Scientist: The target is an AraC family transcriptional regulator from Enterobacteriaceae, possibly just one domain of it.

Target sequence: SPEAIKNSLAVAFLTKIIYQWICLMHAVGKKDPQRRQIEKLIATLHASLQQRWSVADMAATIPCSEAWLRRLFLRYTGKTPKEYYLNARLDLALSLLKQ

Starting antibody Fv, with VH as HC and VL as LC, each numbered sequentially from its first residue: VH: EVQLQQSGPELVKPGASVKVSCKASGYTFIVHYMYWVKQSHGKSLEWIGYIDPDTGYTSYNQKFKGKATLTVDKSSSTAFMHLNSLTSEDSAVYYCARDSSPGPVDMYYWGQGTSVTVSS VL: DIVLTQSPASLAVSLGQRATISCKASQSLQKKNDYFLNWYQQKPGQPPKLLIYAADKLASAIPARFSGSGSGTDFTLNIHPVQEEDAATYYCQQEYPKPYTFGGGTKLEIK

A model of the two together, with the target as the first chain:
């Protein structure tokens, strides 16, 4: 049926886009492992913003010292880990109030 | 403008306790760590530890565990350092300091210092 | 704990000349191209004032006559040309492994 064909094409298209995105992320990680580490931590934080995170908890995830974490966050986000995290929690809270 | 206003001088007897305050203004209190530093007369500076005002998380120099306790009062934007069981070795000037965010320095803005004198 | 050894303990320098202060760390304060060594100035009755961070970066509003250099375990603060207001005690400070530690200080006098 035409509907089944459209659904199959949509799945193939999405699969291709997902695969290309995975390849890009892998290549970025190989060129800049520090950025990859920070992006992975950021993804973890966004997945669990309702949990309370200390900067010590964030540093332990990598693991690294808090001083190193601060340097990495400033380099790749322009914010300290604490500032980044509080902004992310604020953005989540605002998004929930609009729904 | 960031300001850290510390409580006044303390003259106390051995064995007593003291609580030094550091009132913050000019910034959002919970976004920045508060550091504490000791300076004994004629000696260098010693890092005591820090507190995250948002969560209450503390990290101490092992030398000061059991001696110093760091707390905050979010409603008054004030950090506190409690020193117990005072001896003459605790006589010093104590500073609070804030990080330089968005810069990388942990101890950038300093309070004026609080002199604690333990008299025999 | 990381020990920071400053030398000299004191020095007297004429106006307009160069003051050079050394700070040696008991272990490296470098991770890749990042340095975790700061310099502070302290005048009597005042809190410390940040001069240099990350070994060689000038803090905000600090005059360019202050400069830092070094890597690994060996770091240097230079003041050139020395002015009267530079009479103070100078401390190096590391902020990589906890506990953060300070050097013993170097007292600069203008002769």
């Amino acid at each position: 049926s035409p509907e089944a064909i459209k659904n199959s094409l949509a799945v193939a298209f999405l699969t291709k886009i997902i695969y290309q995105w995975i390849c890009l992320m892998h290549a970025v990680g190989k060129k800049d492992p520090q950025r990859r580490q920070i992006e992975k931590l950021i993804a973890t934080l966004h997945a669990s913003l309702q949990q309370r995170w200390s900067v010590a908890d964030m540093a332990a995830t990598i693991p690294c010292s808090e001083a190193w974490l601060r340097r990495l966050f400033l380099r790749y986000t322009g914010k300290t880990p604490k500032e980044y995290y509080l902004n992310a929690r604020l953005d989540l809270a605002l998004s929930l109030l609009k729904q | 403008e960031v300001q850290l206003q510390q409580s006044g001088p303390e003259l106390v007897k051995p064995g007593a306790s003291v609580k030094v305050s550091c009132k913050a203004s000019g910034y959002t209190f919970i976004v920045h760590y508060m550091y504490w530093v000791k300076q004994s007369h004629g000696k260098s500076l010693e890092w005591i530890g820090y507190i995250d005002p948002d969560t209450g998380y503390t990290s101490y120099n092992q030398k000061f565990k059991g001696k110093a306790t760091l707390t905050v009062d979010k409603s008054s934007s004030t950090a506190f350092m409690h020193l117990n069981s005072l001896t003459s070795e605790d006589s010093a000037v104590y500073y609070c300091a804030r990080d330089s965010s968005p810069g990388p320095v942990d101890m950038y803005y300093w309070g004026q210092g609080t002199s604690v004198t333990v008299s025999s | 704990d990381i020990v920071l050894t400053q030398s000299p303990a004191s020095l007297a320098v004429s106006l307009g000349q160069r003051a050079t202060i050394s700070c040696k760390a008991s272990q490296s304060l470098q991770k890749k191209n990042d340095y975790f060594l700061n310099w502070y100035q302290q005048k009597p009755g005042q809190p410390p004032k940040l001069l240099i961070y990350a070994a060689d970066k000038l803090a905000s509003a600090i005059p360019a006559r202050f400069s830092g250099s070094g890597s690994g375990t060996d770091f240097t603060l230079n003041i050139h040309p020395v002015q009267e207001e530079d009479a103070a005690t100078y401390y190096c400070q590391q902020e990589y492994p906890k506990p953060y530690t300070f050097g013993g200080g170097t007292k600069l006098e203008i002769k």

Every structure and every verdict on binding here is computed, a judgement of how good the modelled interface looks, with no experiment behind it. The first variant combines HC P102R and HC G103L, both in CDR-H3, with LC D56S in CDR-L2. What do the old residues touch, and how does it fare?

Colleague: The starting design has no pose the model trusts, so the old contacts can't be named. Computed binding goes up, and this variant becomes the baseline. In its model, HC Arg102 lightly brushes target Leu74, the backbone of HC Leu103 hydrogen-bonds to target Arg70, and LC Ser56 holds no steady contact. The three changes arrive together, so none can be credited alone.

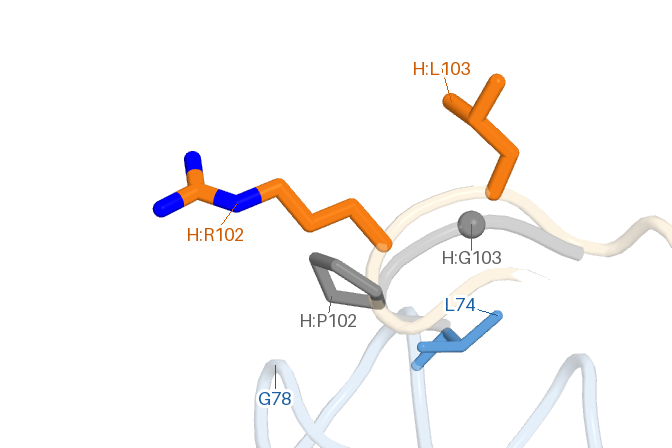
Close-up of HC P102R and HC G103L near target Leu74 and Gly78, with the old side chains in gray, the new ones in orange and the target's residues in blue. These views use one predicted model apiece and draw its polar contacts as dashes; a bond that most other predictions lack is treated as absent in the text.

Scientist: Now HC S100N, also in CDR-H3. In the baseline, the backbone of HC Ser100 hydrogen-bonds to target Arg70. Does a larger polar side chain matter there?

Colleague: Predicted affinity stays about level, so the baseline stands. HC Asn100 makes the same backbone hydrogen bond to Arg70. Since the backbone makes that contact, the side chain probably has little say in it.

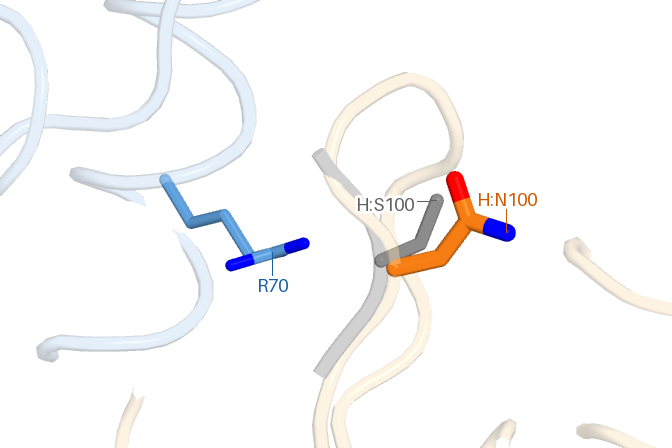
Close-up of HC S100N beside target Arg70.

Scientist: The following variant has three changes: HC R102K in CDR-H3, plus LC K32A and LC Y35D in CDR-L1. HC Arg102 brushes target Leu74, LC Lys32 grazes target Gln34, and the backbone of LC Tyr35 hydrogen-bonds to target Arg71.

Colleague: No real shift in computed binding, and the baseline is kept. HC Lys102 meets Leu74 as lightly as arginine did. LC Ala32 now rests against target Trp68, while LC Asp35 only grazes Arg71, without the hydrogen bond. The gain at Trp68 may offset the loss at Arg71.

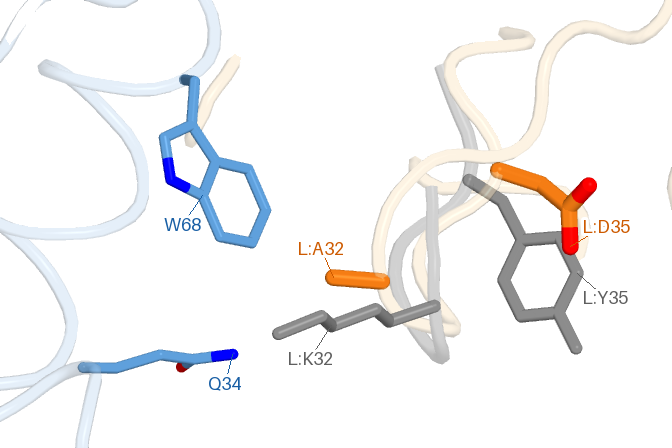
Close-up of LC K32A and LC Y35D near target Gln34 and Trp68.

Scientist: Next, two aspartates become asparagines: HC D52N in CDR-H2 and HC D106N in CDR-H3. HC Asp52 forms a salt bridge with target Lys82, and HC Asp106 forms one with target Arg70.

Colleague: This pair is predicted to diminish binding by a large margin, and the baseline stays put. The model no longer settles on a trustworthy pose, so there are no new contacts to describe. Asparagine is similar in size but uncharged, so the likely cause is lost charge pairing with a basic surface. Which of the two matters more can't be told from this variant.

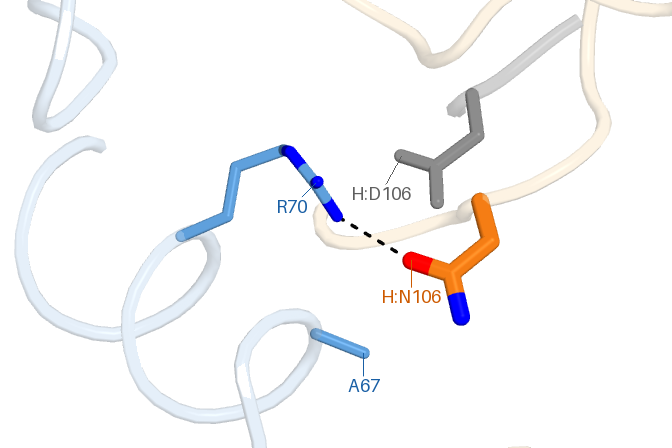
Close-up of HC D106N near target Ala67 and Arg70.

Scientist: What about HC Y33D in CDR-H1 with LC D34E in CDR-L1? HC Tyr33 lies against target Val55. LC Asp34 sits against target Trp68 and Arg71 and has a salt bridge with target Arg75.

Colleague: Computed binding goes up, and both changes enter the baseline. HC Asp33 only skims Val55. LC Glu34 keeps its place against Trp68 and Arg71, but its salt bridge is now with Arg71. The longer acid may suit this basic patch, though the two changes aren't separated.

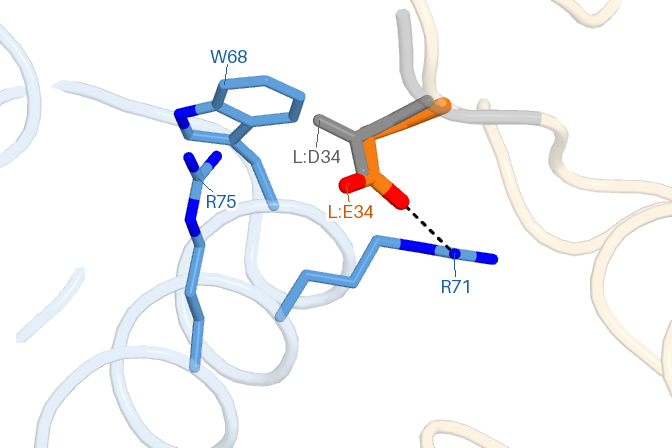
Close-up of LC D34E with target Trp68, Arg71 and Arg75.

Scientist: On that new baseline, a triple: HC Y50K in CDR-H2, with HC S100V and HC L103K in CDR-H3. HC Tyr50 hydrogen-bonds to target Glu66, HC Ser100 grazes target Thr80, and HC Leu103 grazes target Leu74.

Colleague: Predicted affinity falls, plainly though not drastically, and none of the three is kept. Yet HC Lys50 forms a salt bridge with Glu66, and the backbones of HC Val100 and HC Lys103 both hydrogen-bond to Arg70. Elsewhere, HC Asp33 ends up near Glu66, acid beside acid. On balance, the contacts don't explain the drop.

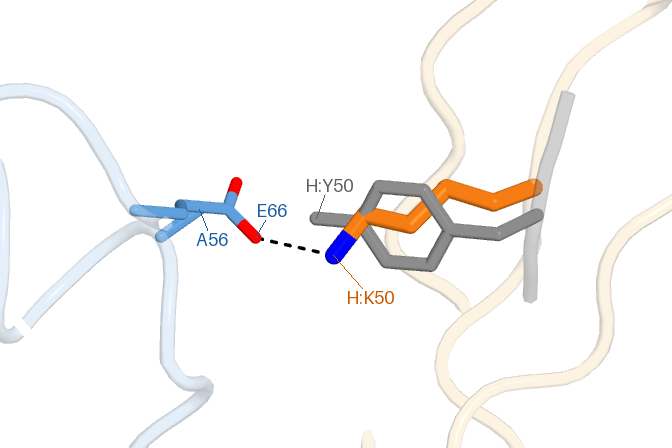
Close-up of HC Y50K near target Ala56 and Glu66.

Scientist: A single change now, LC K31R in CDR-L1. LC Lys31 lies along target Trp68. Does arginine do the job as well?

Colleague: About equally well: computed binding is flat, and lysine remains in the baseline. LC Arg31 also lies along Trp68, and HC His32 gains a contact with target Glu83. Both side chains are long and positively charged, which probably makes them interchangeable here.

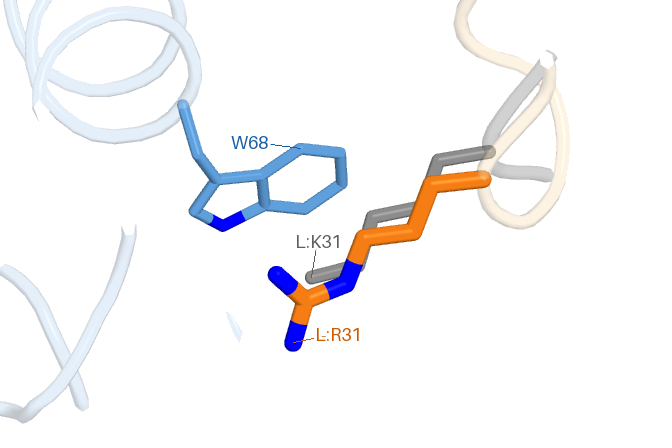
Close-up of LC K31R against target Trp68.

Scientist: Then HC D33N in CDR-H1 with HC Y50F in CDR-H2. HC Asp33 skims target Val55, and HC Tyr50 hydrogen-bonds to target Glu66.

Colleague: Together they are predicted to diminish binding severely, so the baseline is unchanged. No reliable pose survives, so the model offers no contacts to explain the fall. One change removes a negative charge and the other a hydroxyl, but their effects can't be told apart.

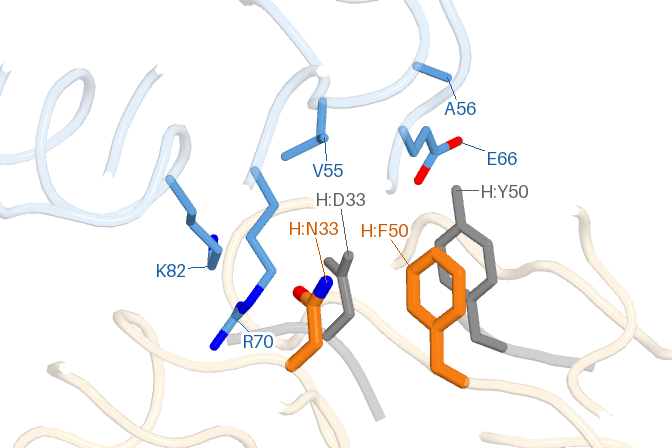
Close-up of HC Y50F and HC D33N with target Val55, Ala56, Glu66, Arg70 and Lys82.

Scientist: HC position 50 comes up again, this time as Y50L, along with HC V31A in CDR-H1. HC Val31 nestles against target Glu83 and Leu86, and HC Tyr50 still has its hydrogen bond to Glu66.

Colleague: Predicted affinity holds steady, and the baseline keeps valine and tyrosine. HC Ala31 makes only light contact with target Thr80, Lys82, Glu83 and Leu86, and HC Leu50 merely grazes Glu66. HC His32 now hydrogen-bonds to Glu83 and rests against it, which may compensate. HC Asp33 again sits near Glu66. So losing the tyrosine's hydroxyl isn't enough, by itself, to account for the previous collapse.

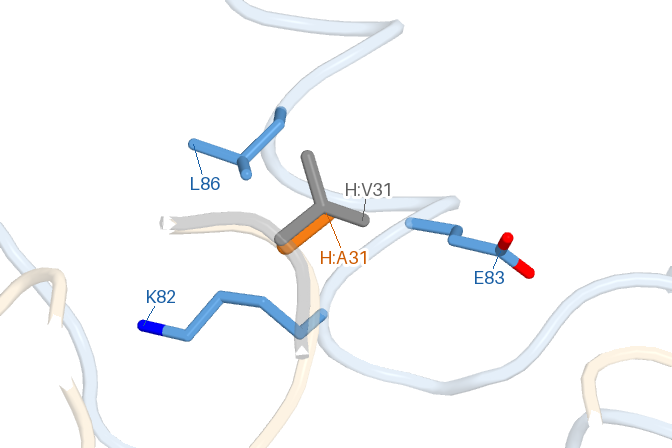
Close-up of HC V31A near target Lys82, Glu83 and Leu86.

Scientist: LC Y35D returns, alone this time. The backbone of LC Tyr35, in CDR-L1, hydrogen-bonds to target Arg71.

Colleague: Computed binding barely moves, and the baseline retains tyrosine. LC Asp35 keeps the backbone hydrogen bond. Nearby, LC Lys32 takes over from LC Lys31 against Trp68. A backbone contact can outlast a change of side chain, which probably explains the tolerance.

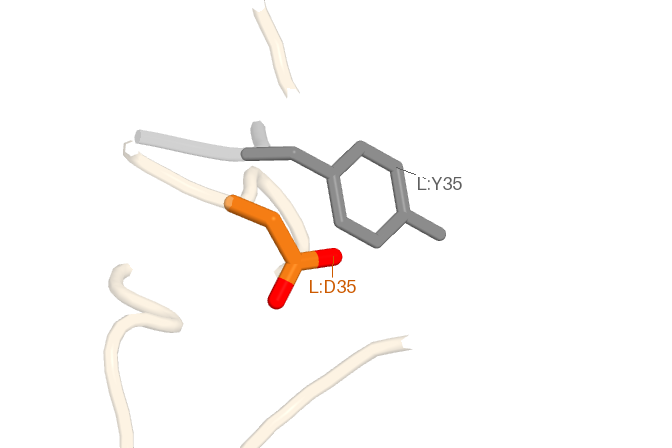
Close-up of LC Y35D, with no target residue close enough to be drawn.

Scientist: Three CDR-H2 changes come next: HC Y50E, HC D52I and HC Y57K. HC Tyr50 hydrogen-bonds to target Glu66, HC Asp52 has its salt bridge with Lys82, and HC Tyr57 lies against target Ser54 and Ala56.

Colleague: Predicted affinity falls steeply, and the baseline carries on without them. Again there is no dependable pose. Charge is the likely problem: glutamate at 50 would face the acidic Glu66, and isoleucine at 52 can't pair with Lys82. The share owed to each change, HC Y57K included, stays unknown.

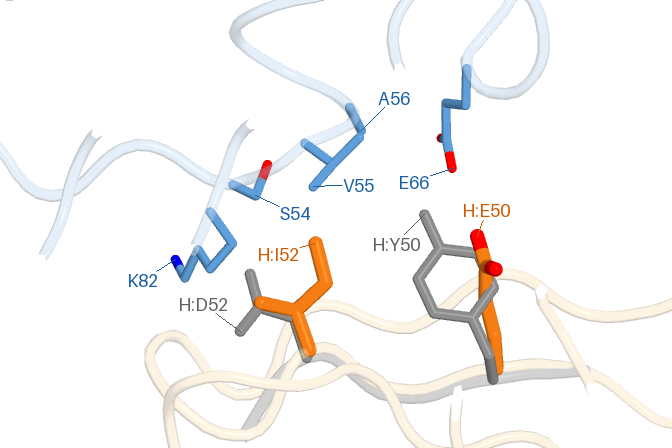
Close-up of HC D52I and HC Y50E, laid onto the earlier design's pose, with target Ser54, Val55, Ala56, Glu66 and Lys82.

Scientist: And HC T55D in CDR-H2, HC S101P in CDR-H3 and LC E34N in CDR-L1? HC Thr55 rests on target Arg52 and Ser54. HC Ser101 grazes target Leu74, Thr80 and Glu83. LC Glu34 sits against Trp68 and Arg71, with a salt bridge to Arg71.

Colleague: This variant is also predicted to diminish binding greatly, and the baseline doesn't change. The model finds no pose it trusts. Asparagine at LC 34 gives up the negative charge facing Arg71, a plausible contributor, but the other two changes may share the blame.

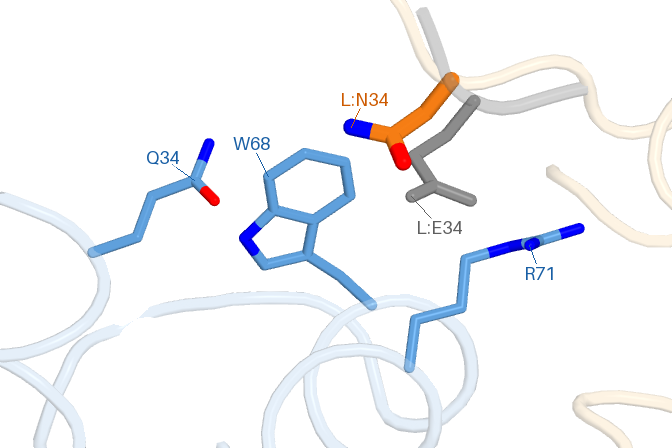
Close-up of LC E34N with target Gln34, Trp68 and Arg71.

Scientist: Here is another heavy-chain triple: HC Y35I in CDR-H1, with HC D52E and HC T55I in CDR-H2. HC Tyr35 has no steady target contact, HC Asp52 pairs with Lys82, and HC Thr55 rests on Arg52 and Ser54.

Colleague: Computed binding comes out much the same, so the baseline stays. HC Ile35 still has no steady contact, and HC Ile55 covers Arg52 and Ser54 as threonine did. HC Glu52 keeps the salt bridge with Lys82, touches Ser54 and Val55, and its side chain hydrogen-bonds to the backbone of Val55, though it also nears the acidic Glu66. HC Asp54 loses a backbone hydrogen bond to Arg52. Keeping an acid at 52 probably helps this variant hold level.

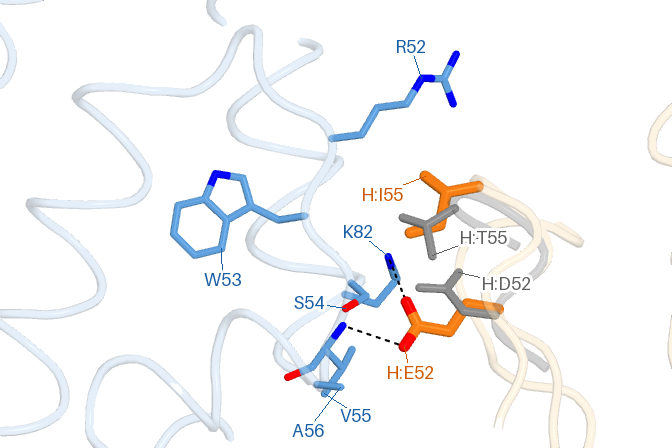
Close-up of HC D52E and HC T55I with target Arg52, Trp53, Ser54, Val55, Ala56 and Lys82.

Scientist: HC D99G, in CDR-H3, is tested alone. HC Asp99 forms a salt bridge with target Arg70, and glycine has no side chain to replace it.

Colleague: The change is predicted to boost binding, and glycine joins the baseline. HC Gly99 makes no steady contact with the target. As the only change, it earns the credit, but the contacts don't say why: a salt bridge disappears and the prediction still improves.

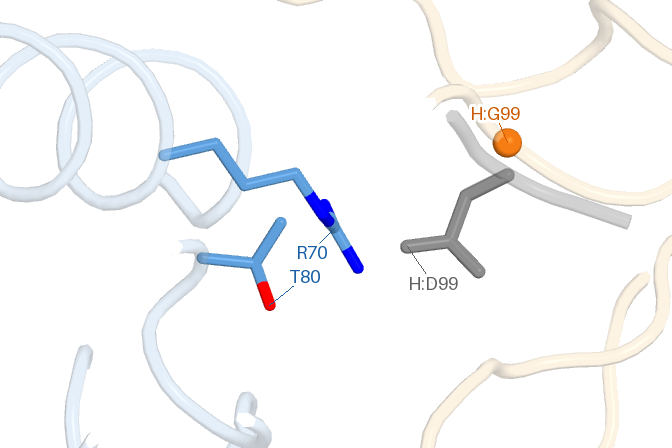
Close-up of HC D99G near target Arg70 and Thr80.

Scientist: LC E95D, in CDR-L3, shortens an acid. LC Glu95 grazes target Ala67.

Colleague: Predicted affinity is essentially unaltered, and glutamate stays in the baseline. LC Asp95 grazes both Ala67 and Arg71. The negative charge is the same, which may be why the swap is neutral.

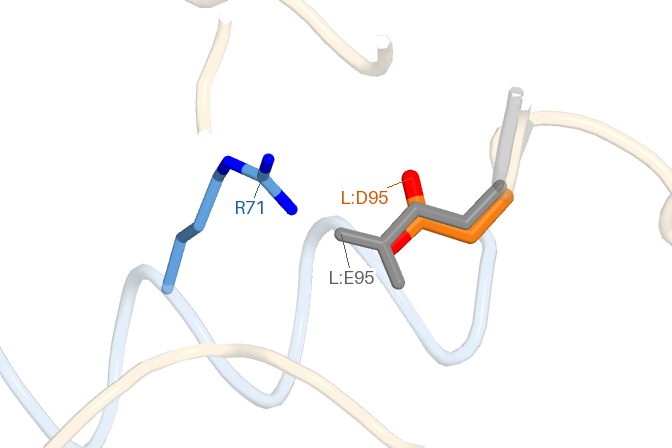
Close-up of LC E95D near target Arg71.

Scientist: Now HC L103S and HC D106I in CDR-H3, with LC K32P in CDR-L1. HC Leu103 grazes Leu74, HC Asp106 lies against Arg70 and forms a salt bridge with it, and LC Lys32 lightly meets target Pro33, Gln34 and Trp68.

Colleague: Computed binding goes up, and all three changes move into the baseline. HC Ser103 still grazes Leu74, HC Ile106 lies against Arg70 without the salt bridge, and LC Pro32 touches only Trp68, lightly. The contacts don't single out a cause, but an acid at HC 106 is evidently not essential in this setting.

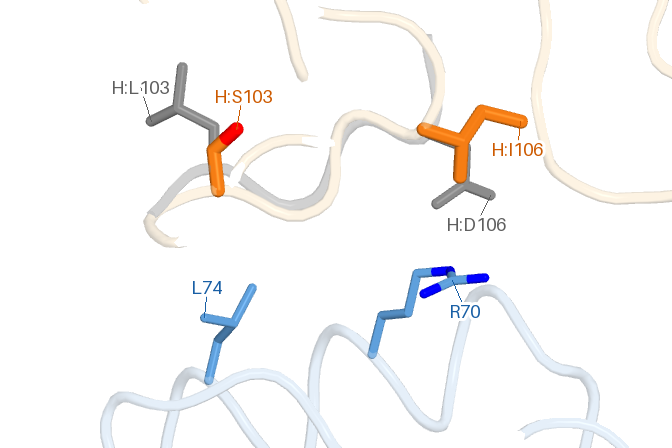
Close-up of HC D106I and HC L103S near target Arg70 and Leu74.

Scientist: HC S100N returns, paired with HC V105P, both in CDR-H3. HC Ser100 grazes Thr80, and HC Val105 has no steady target contact.

Colleague: There is no meaningful change in predicted affinity, and the baseline remains as it was. Yet the backbones of HC Asn100, HC Pro105, HC Ser103 and HC Pro104 all now hydrogen-bond to Arg70. Why those extra bonds bring no predicted gain isn't clear from the contacts.

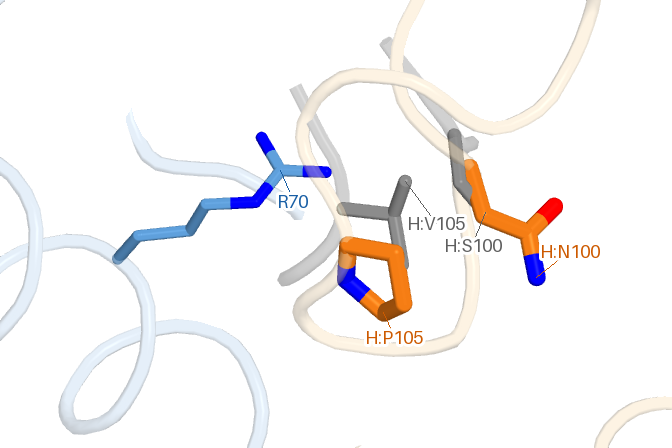
Close-up of HC S100N and HC V105P near target Arg70.

Scientist: So which design is the overall best?

Colleague: The one that took in HC L103S, HC D106I and LC K32P. It is predicted to bind far better than the start, with moderate confidence in its interface.

Final design: VH: EVQLQQSGPELVKPGASVKVSCKASGYTFIVHDMYWVKQSHGKSLEWIGYIDPDTGYTSYNQKFKGKATLTVDKSSSTAFMHLNSLTSEDSAVYYCARGSSRSPVIMYYWGQGTSVTVSS VL: DIVLTQSPASLAVSLGQRATISCKASQSLQKPNEYFLNWYQQKPGQPPKLLIYAASKLASAIPARFSGSGSGTDFTLNIHPVQEEDAATYYCQQEYPKPYTFGGGTKLEIK

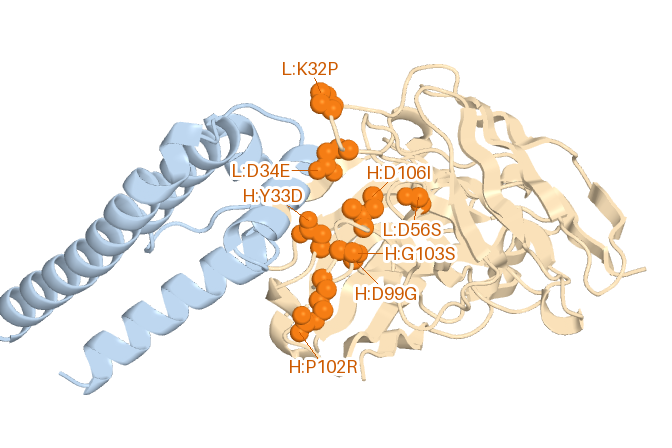
The whole final complex, with the target in pale blue, the binder in pale orange and the side chains that differ from the start as orange spheres.

Scientist: What does this target want from a binder, then?

Colleague: The predictions favor acids placed against its basic residues. At HC 52, aspartate or glutamate can pair with Lys82, while both variants without an acid there fare far worse, always alongside other changes. At LC 34, glutamate suits Trp68 and Arg71. LC 95 also favors an acid, near Arg71.

Scientist: Does every acid facing an arginine help?

Colleague: No. Around Arg70, glycine at HC 99 is predicted to do better than aspartate, and isoleucine at HC 106 sits in the best design. Asparagine at 106 appears only in a failed pair with HC D52N, so its own effect is unknown.

Scientist: And the other contacts?

Colleague: LC 31 wants a long, positively charged side chain along Trp68, lysine or arginine. LC Phe36 adds an aromatic surface against Ala67, Trp68 and Arg71. HC 31 suits a small nonpolar residue near Glu83 and Leu86, and HC 55 accepts threonine or isoleucine over Arg52 and Ser54. HC Tyr57 covers Ser54 and Ala56. At HC 50, tyrosine is the safe choice beside Glu66; leucine holds level in one pair, while lysine, phenylalanine and glutamate appear only in variants predicted to be worse.

Scientist: What should a designer avoid?

Colleague: The predictions advise against stripping the acids from HC 52 or LC 34, and against placing one at HC 50, facing Glu66. The evidence for all three comes from combined changes, so they are cautions, not proven rules. Nor is counting contacts enough: extra hydrogen bonds to Arg70 bring no predicted gain, and losing a salt bridge there can accompany one.